# Designing a minibinder against a DUF192 protein

The target is a DUF192 domain-containing protein from the Terrabacteria group.

Target sequence: MARSIQVLNHTRNSQPVTRGQVADNLWTRFRGLMGKRSLPEGYGLYFPGESAIHSFFMRIPIDVAYLDRAGRVVHVTNAMPPWRVGPLVRGARNVLELPVGTLERTATRVGDFLEIRFL

Starting binder: GGLRGLIEFFKYIQAEVRRRRGLPPHLSEEGFDEAERAFRRIYRAMGFDDEEIPPEVFEFLRRAL

Modelled complex:
């Protein structure tokens, strides 16, 4: 059964993800958001145990937040275009893929503390 | 998607192709072309056009393995 999540930005008192999913097996971690032509506002895909991402096979740009083990944002990429390899981020342990514009809308920046809440 | 996830999925394809032929898993450049062909078949089966894949994707994967 797919686990649903919310993501709360305690630093900004905002909510980057209102109803998202977890990429927790080989297929879903590979697939990510491959082939999607749009993403609903408030969606997000959480990659526990990933420190880098790619946008190969993507149709749309996405926002990306890189988190350390404690949930602190250590790097962000706004509007990452398709067909790219993201940076190798020192200290990153988990990654969030978000609809483009989510980081700006929620004021999410490096240093912010994000909580991944499982529903 | 996850970069490690992409690499591991491609390794899985390579190993699966060789296993179906009764061969041990093989991480080599010779085995890469088999894995690429299998990946392209899977991609098409998902409803995508494998001609849209930039050549840089498989060049990256070749270097990463």
């Amino acid at each position: 059964m797919a686990r649903s999540i919310q993501v709360l930005n305690h630093t900004r008192n905002s909510q980057p993800v209102t109803r998202g999913q977890v990429a927790d097996n080989l297929w879903t971690r590979f697939r990510g958001l491959m082939g999607k032509r749009s993403l609903p506002e408030g969606y997000g895909l959480y990659f526990p145990g990933e420190s880098a991402i790619h946008s190969f096979f993507m149709r749309i740009p996405i926002d990306v937040a890189y988190l350390d083990r404690a949930g602190r944002v250590v790097h962000v990429t706004n509007a990452m275009p398709p067909w790219r390899v993201g940076p190798l981020v020192r200290g990153a342990r988990n990654v969030l893929e978000l609809p483009v514009g989510t980081l700006e809308r929620t004021a999410t920046r490096v240093g912010d503390f994000l909580e991944i809440r499982f529903l | 998607g996850g970069l490690r996830g992409l690499i591991e999925f491609f390794k899985y394809i390579q190993a699966e192709v060789r296993r179906r032929r009764g061969l041990p898993p093989h991480l080599s450049e010779e085995g890469f072309d088999e894995a690429e062909r299998a990946f392209r078949r899977i991609y098409r089966a998902m409803g995508f056009d494998d001609e849209e894949i930039p050549p840089e994707v498989f060049e990256f994967l070749r270097r990463a393995l």

Nothing here is measured in a laboratory: structures and outcomes alike are computed predictions.

## The first and second helices

The first mutant is Leu6Asp. In the binder's first helix, Leu6 rests against target Phe30, His54 and Phe56. Predicted binding worsens, and no reliable bound arrangement emerges, probably because burying a carboxylate among these rings is costly. The starting design remains the parent, the best design so far, from which the next mutant is made.

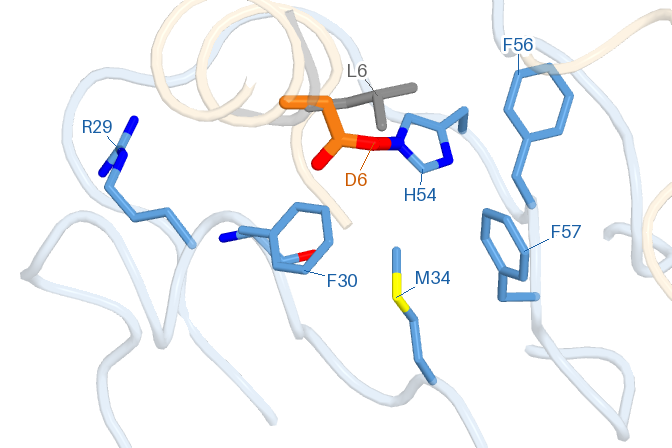
Leu6Asp, with the old side chain gray, the new one orange, and target residues including Phe30, His54 and Phe56 blue. Throughout, dashed lines are the polar contacts of just the one model drawn; the description keeps to bonds found in a majority of the models.

Tyr43Leu changes a second-helix residue lying against target Phe57. Predicted association is strongly favored over the parent's. Leu43 keeps that contact, while binder Met46 gains target Met34, Phe48 gains target Phe57, and the Gly47 backbone hydrogen-bonds to target Arg59. The smaller side chain may let its neighbors settle closer. This mutant becomes the parent.

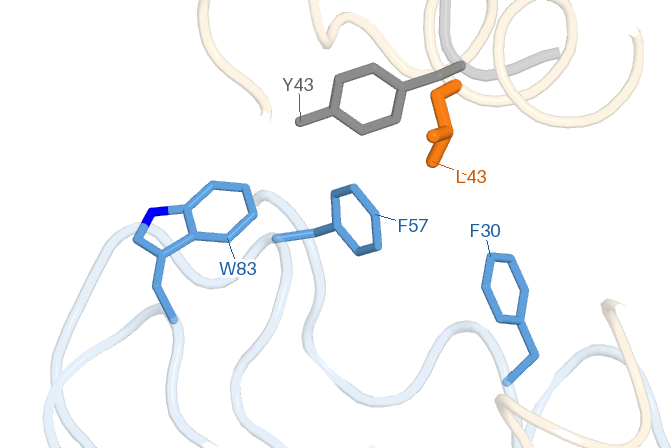
Tyr43Leu beside target Phe30, Phe57 and Trp83.

## The N-terminus and the helical faces

Next comes Gly1Met + Gly2Asn + Phe39Met + Val57Ile. The Gly1 backbone hydrogen-bonds to target His54 and Glu97, and that of Gly2 to target Arg29. Phe39 touches target Phe30 and Phe57, and Val57 touches target Phe56, Phe57 and Trp83. The complex is predicted to be far looser than the parent's. Its geometry is uncertain, and no single replacement can be blamed.

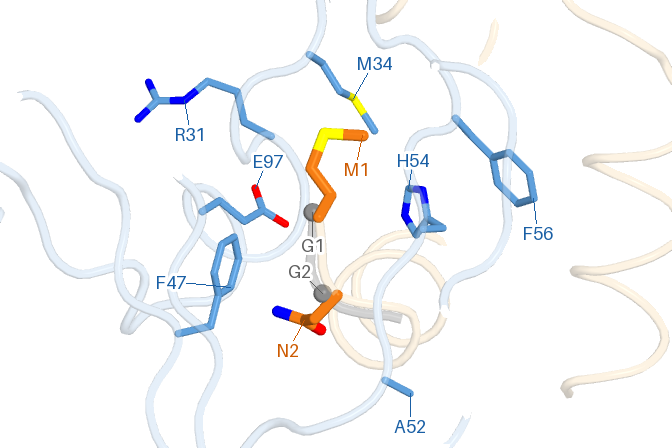
Gly1Met + Gly2Asn near target Ala52, His54 and Glu97.

Gly2Asp + Arg4Glu + Leu6Phe + Phe39Asp revisits three positions and adds Arg4, whose backbone bonds to target Glu50. In predicted binding, this mutant ranks far below the parent. It has no dependable placement; new acids near target Glu50 and the aromatic surface may contribute.

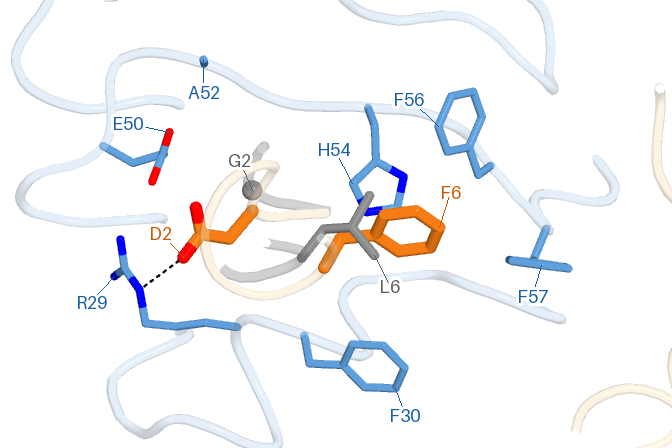
Gly2Asp + Leu6Phe near target Arg29, Phe30, Glu50 and Phe56.

Glu8Trp alters a first-helix residue that only grazes target Leu26. Bearing it, the binder is expected to bind less strongly. Tryptophan also just brushes that leucine, so its bulk adds little packing, and the contacts do not explain the loss.

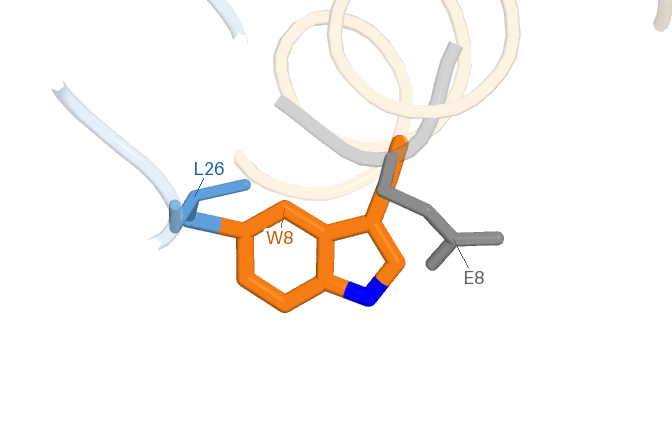
Glu8Trp beside target Leu26.

Phe39Met now appears alone, replacing the ring against target Phe30 and Phe57. With it installed, the design is predicted to be an equivalent binder. Methionine retains only target Phe30; the Gly2 bond to target Arg29 also goes, as does binder Phe60's packing against target Phe56 and Val85. A flexible hydrophobic chain seems sufficient here, but the parent stays.

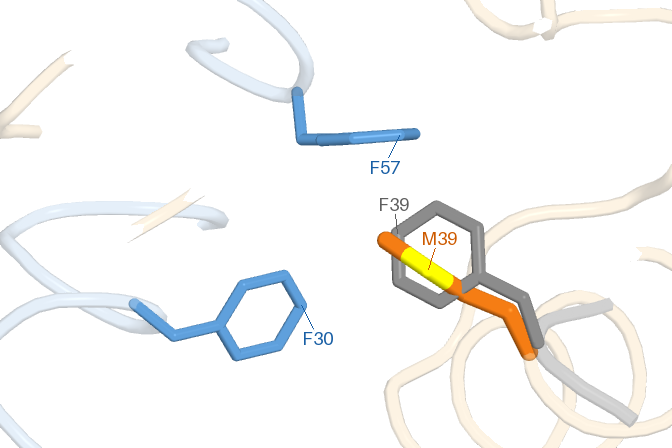
Phe39Met beside target Phe30 and Phe57.

Phe9Met makes the same exchange in the first helix, against target Leu26, Trp27 and Phe30. Computed binding worsens. Methionine reaches the same partners, but binder Phe39 and Val57 lose target Phe57. A rigid ring may fit this aromatic patch better and help seat the other helices.

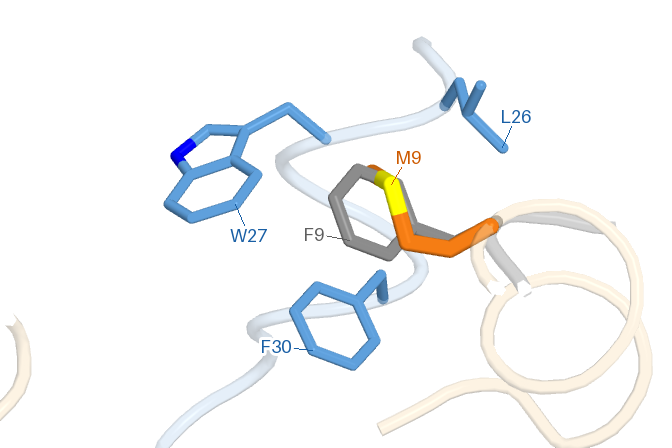
Phe9Met against target Leu26, Trp27 and Phe30.

## The N-terminus and the loop after the second helix

Gly2Tyr + Phe9Leu + Gly47Glu + Pro54Phe combines two familiar sites with two loop residues: Gly47, bonded to target Arg59, and Pro54, resting on target Trp83. Modelled association is strongly disfavored relative to the parent. No trustworthy complex results, leaving the cause unresolved.

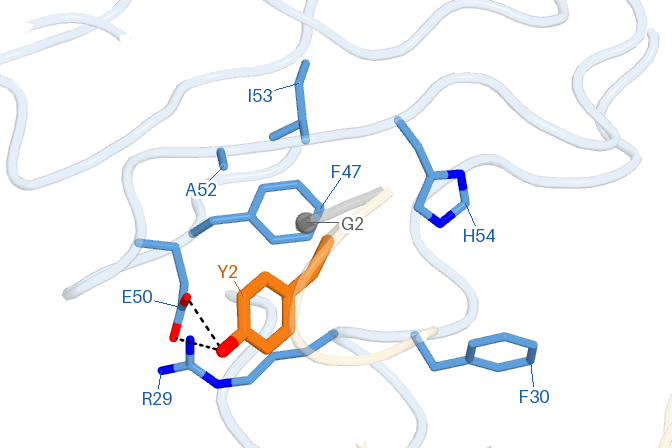
Gly2Tyr near target Arg29, Glu50, Ala52 and His54.

In Gly2Asp + Leu6Met + Met46Gly + Val57Ile, the newly varied residue is Met46, which contacts target Trp27 and Met34 from the second helix. The prediction is a far looser complex, with no clear geometry. Glycine at 46 removes packing and could weaken the helix, although any of the replacements might contribute.

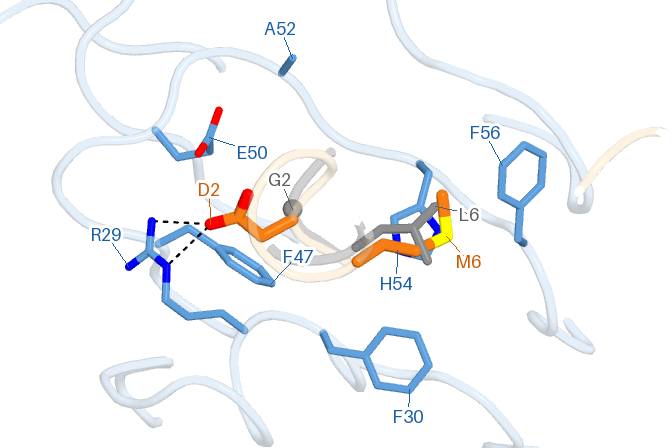
Gly2Asp + Leu6Met near target Arg29, Phe30, His54 and Phe56.

Glu52Phe replaces a loop residue that forms a salt bridge with target Arg59. The mutant ranks below the parent in predicted binding. Phenylalanine only skims target Trp83. Binder Phe48 trades target Arg59 for Gly35, and binder Phe60 loses its packing. The charge pair probably helps anchor the loop.

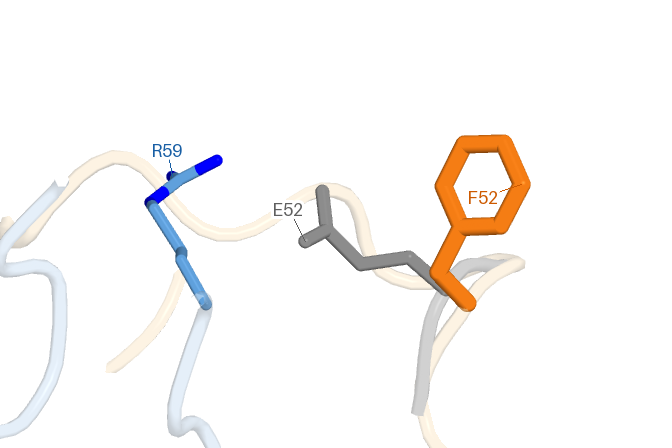
Glu52Phe beside target Arg59.

Gly1Ile + Gly2Lys + Gly5Lys + Gly47Gln changes four glycines whose backbones bond to the target, Gly5 reaching target Glu50 from the first helix. Bearing these, the binder is predicted to bind far less strongly and cannot be placed with confidence. Added side chains may obstruct close backbone approach, though their effects cannot be separated.

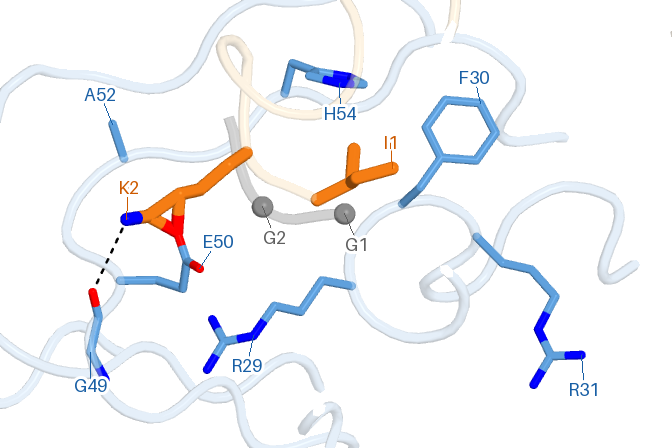
Gly1Ile + Gly2Lys near target Arg29, Glu50 and His54.

## The third helix and the preceding loop

Phe60His changes a third-helix ring lying on target Phe56 and Val85. With histidine installed, the design is expected to be an inferior binder. His60 keeps only target Val85, and binder Phe39 loses target Phe57. A polar ring probably suits this nonpolar patch poorly.

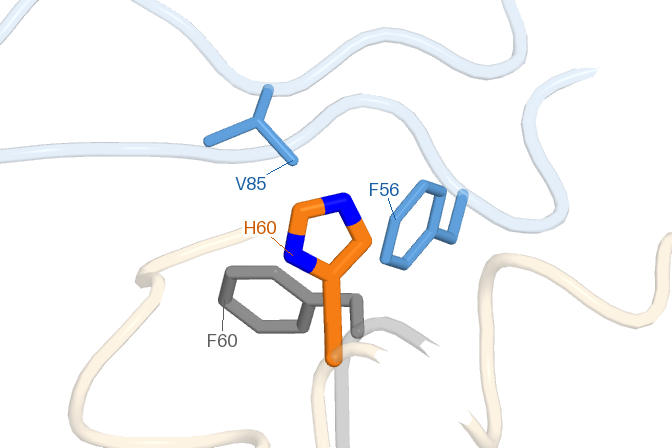
Phe60His beside target Phe56 and Val85.

Phe48His makes that exchange in the loop, where Phe48 meets target Phe57 and Arg59. Predicted binding declines. Histidine keeps the former contact and loses the latter, perhaps because a phenyl ring offers arginine a better surface to lie against.

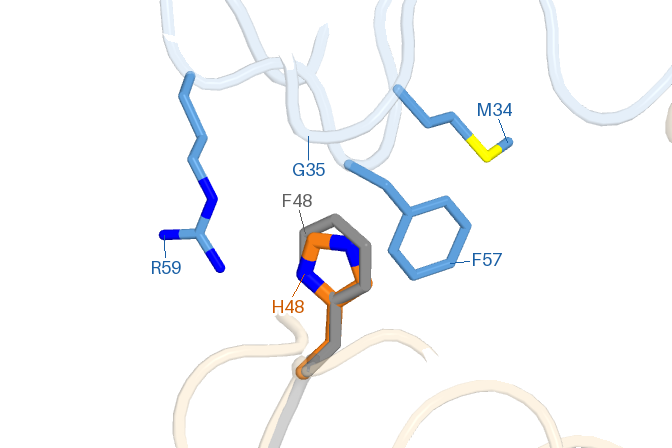
Phe48His among target Met34, Gly35, Phe57 and Arg59.

Pro54Arg replaces the loop proline against target Trp83. Computed association is strongly favored over the parent's. Arg54 still touches the tryptophan. Binder Leu3 gains target His54 and Phe48 gains target Gly35, while Phe39 loses target Phe57 and Met46 loses target Met34. A cation–π interaction or a freer loop could help, but the contacts alone do not explain so large a gain. This mutant, which retains Tyr43Leu, becomes the parent.

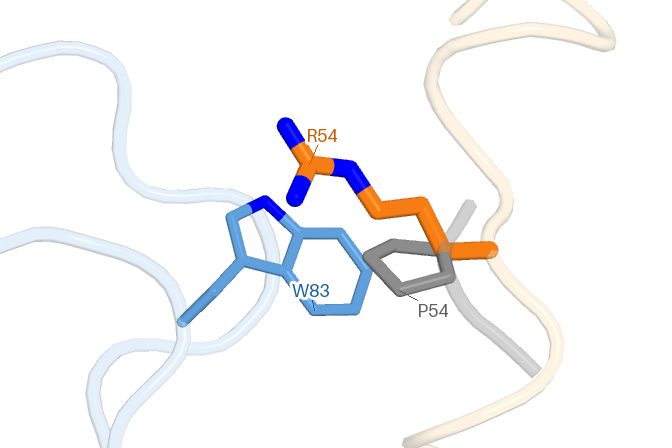
Pro54Arg beside target Trp83.

Phe60Val returns to the ring on target Phe56 and Val85. Predicted binding is about indistinguishable from that of the parent, which is kept. Valine holds only target Phe56; binder Leu3 loses target Val85, and Gly2 loses its bond to target Arg29. Compared with histidine in the earlier parent, this suggests that nonpolar character matters more here than size.

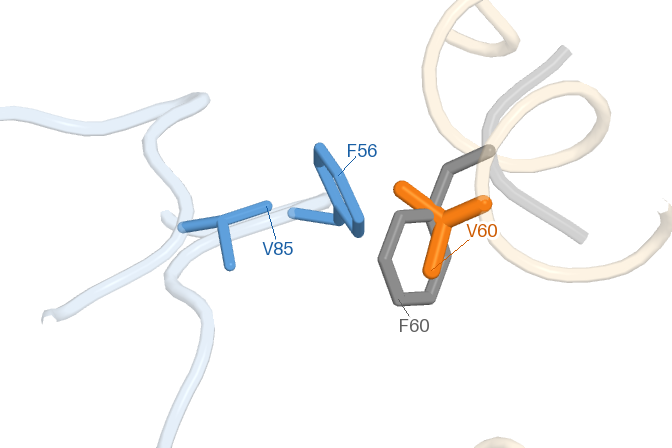
Phe60Val beside target Phe56 and Val85.

Glu52Tyr again replaces the salt-bridge partner of target Arg59. The mutant is predicted to rank below the parent as a binder. Tyrosine lies against target Phe57 and hydrogen-bonds to the backbone of target Met58, and binder Phe39 regains target Phe57. These additions apparently do not repay the lost charge pair.

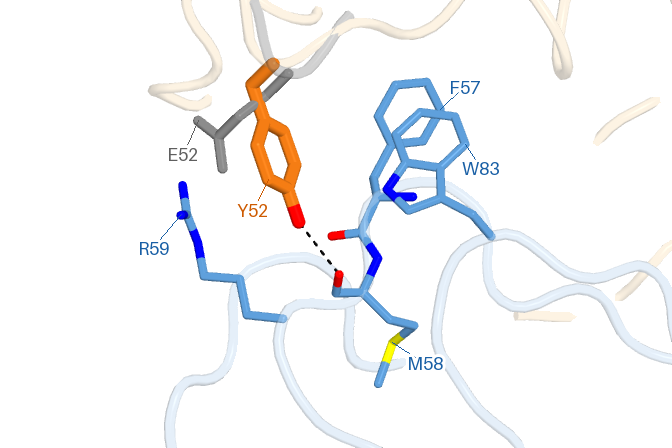
Glu52Tyr among target Phe57, Met58, Arg59 and Trp83.

Glu52Gln gives that same partner of target Arg59 a neutral side chain of similar shape. Bearing it, the binder is modelled to bind less strongly. Glutamine makes only glancing contacts, and binder Gly47 and Phe48 both lose target Arg59. All three replacements at 52 thus point to the negative charge as the useful feature.

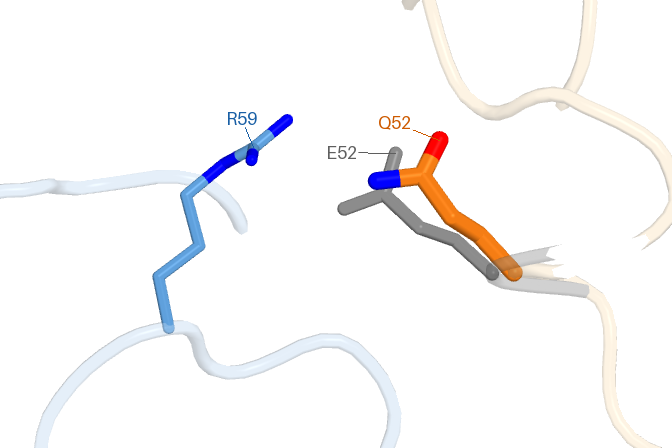
Glu52Gln beside target Arg59.

## The N-terminus with the second and third helices

Consider Gly1Asn + Arg4Lys + Phe39Met + Val57Pro. In the parent, the Gly1 backbone bonds to target His54 and Glu97, and that of Arg4 to target Glu50. Phe39 touches target Phe30, and Val57 touches target Phe56 and Phe57. With these replacements installed, the design is predicted to be a superior binder, and all four are kept.

Asn1 preserves the backbone bonds, nestles against target Gly32 and His54, and hydrogen-bonds to the backbone of target Leu33. Lys4 keeps its bond to target Glu50, packs against it, and bonds to the backbone of target Gly49. Met39 holds target Phe30, and Pro57 adds target Trp83. Elsewhere, binder Met46 gains target Arg31, and Gly2 loses its bond. The new N-terminal hydrogen bonds plausibly help, but no replacement can be credited alone.

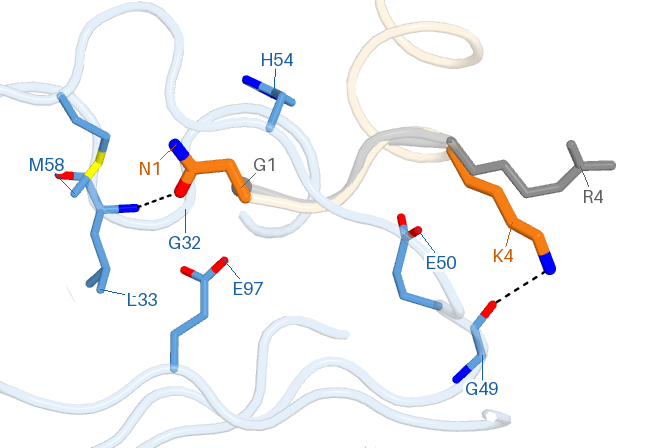
Gly1Asn + Arg4Lys among target Gly32, Leu33, Gly49, Glu50, His54 and Glu97.

## The whole interface

The best design overall carries Gly1Asn + Arg4Lys + Phe39Met + Tyr43Leu + Pro54Arg + Val57Pro. It has a confidently modelled interface and is predicted to bind far better than the start.

Final binder: NGLKGLIEFFKYIQAEVRRRRGLPPHLSEEGFDEAERAMRRILRAMGFDDEEIRPEPFEFLRRAL

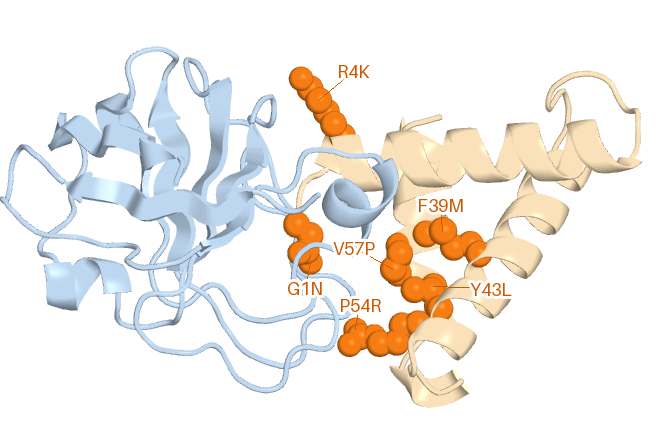
The final complex, with the target pale blue, the binder pale orange, and side chains that differ from the start as orange spheres.

The predictions favor an N-terminus whose backbone hydrogen-bonds to target Glu50, Ala52, His54 and Glu97, with room for asparagine at binder position 1 and lysine at 4. Gly2 is prudent to keep: every mutant replacing it fares far worse, although none changes it alone.

They also favor a nonpolar binder face against the target's aromatic residues: Leu3, Leu6, phenylalanine at 9 and 48, and leucine over tyrosine at 43. Position 39 tolerates methionine, and 60 tolerates valine. In the loop, they favor Glu52 opposite target Arg59 and Arg54 against target Trp83. They disfavor aspartate at 6, tryptophan at 8, methionine at 9, histidine at 48 or 60, and loss of the charge at 52, even in exchange for extra contacts.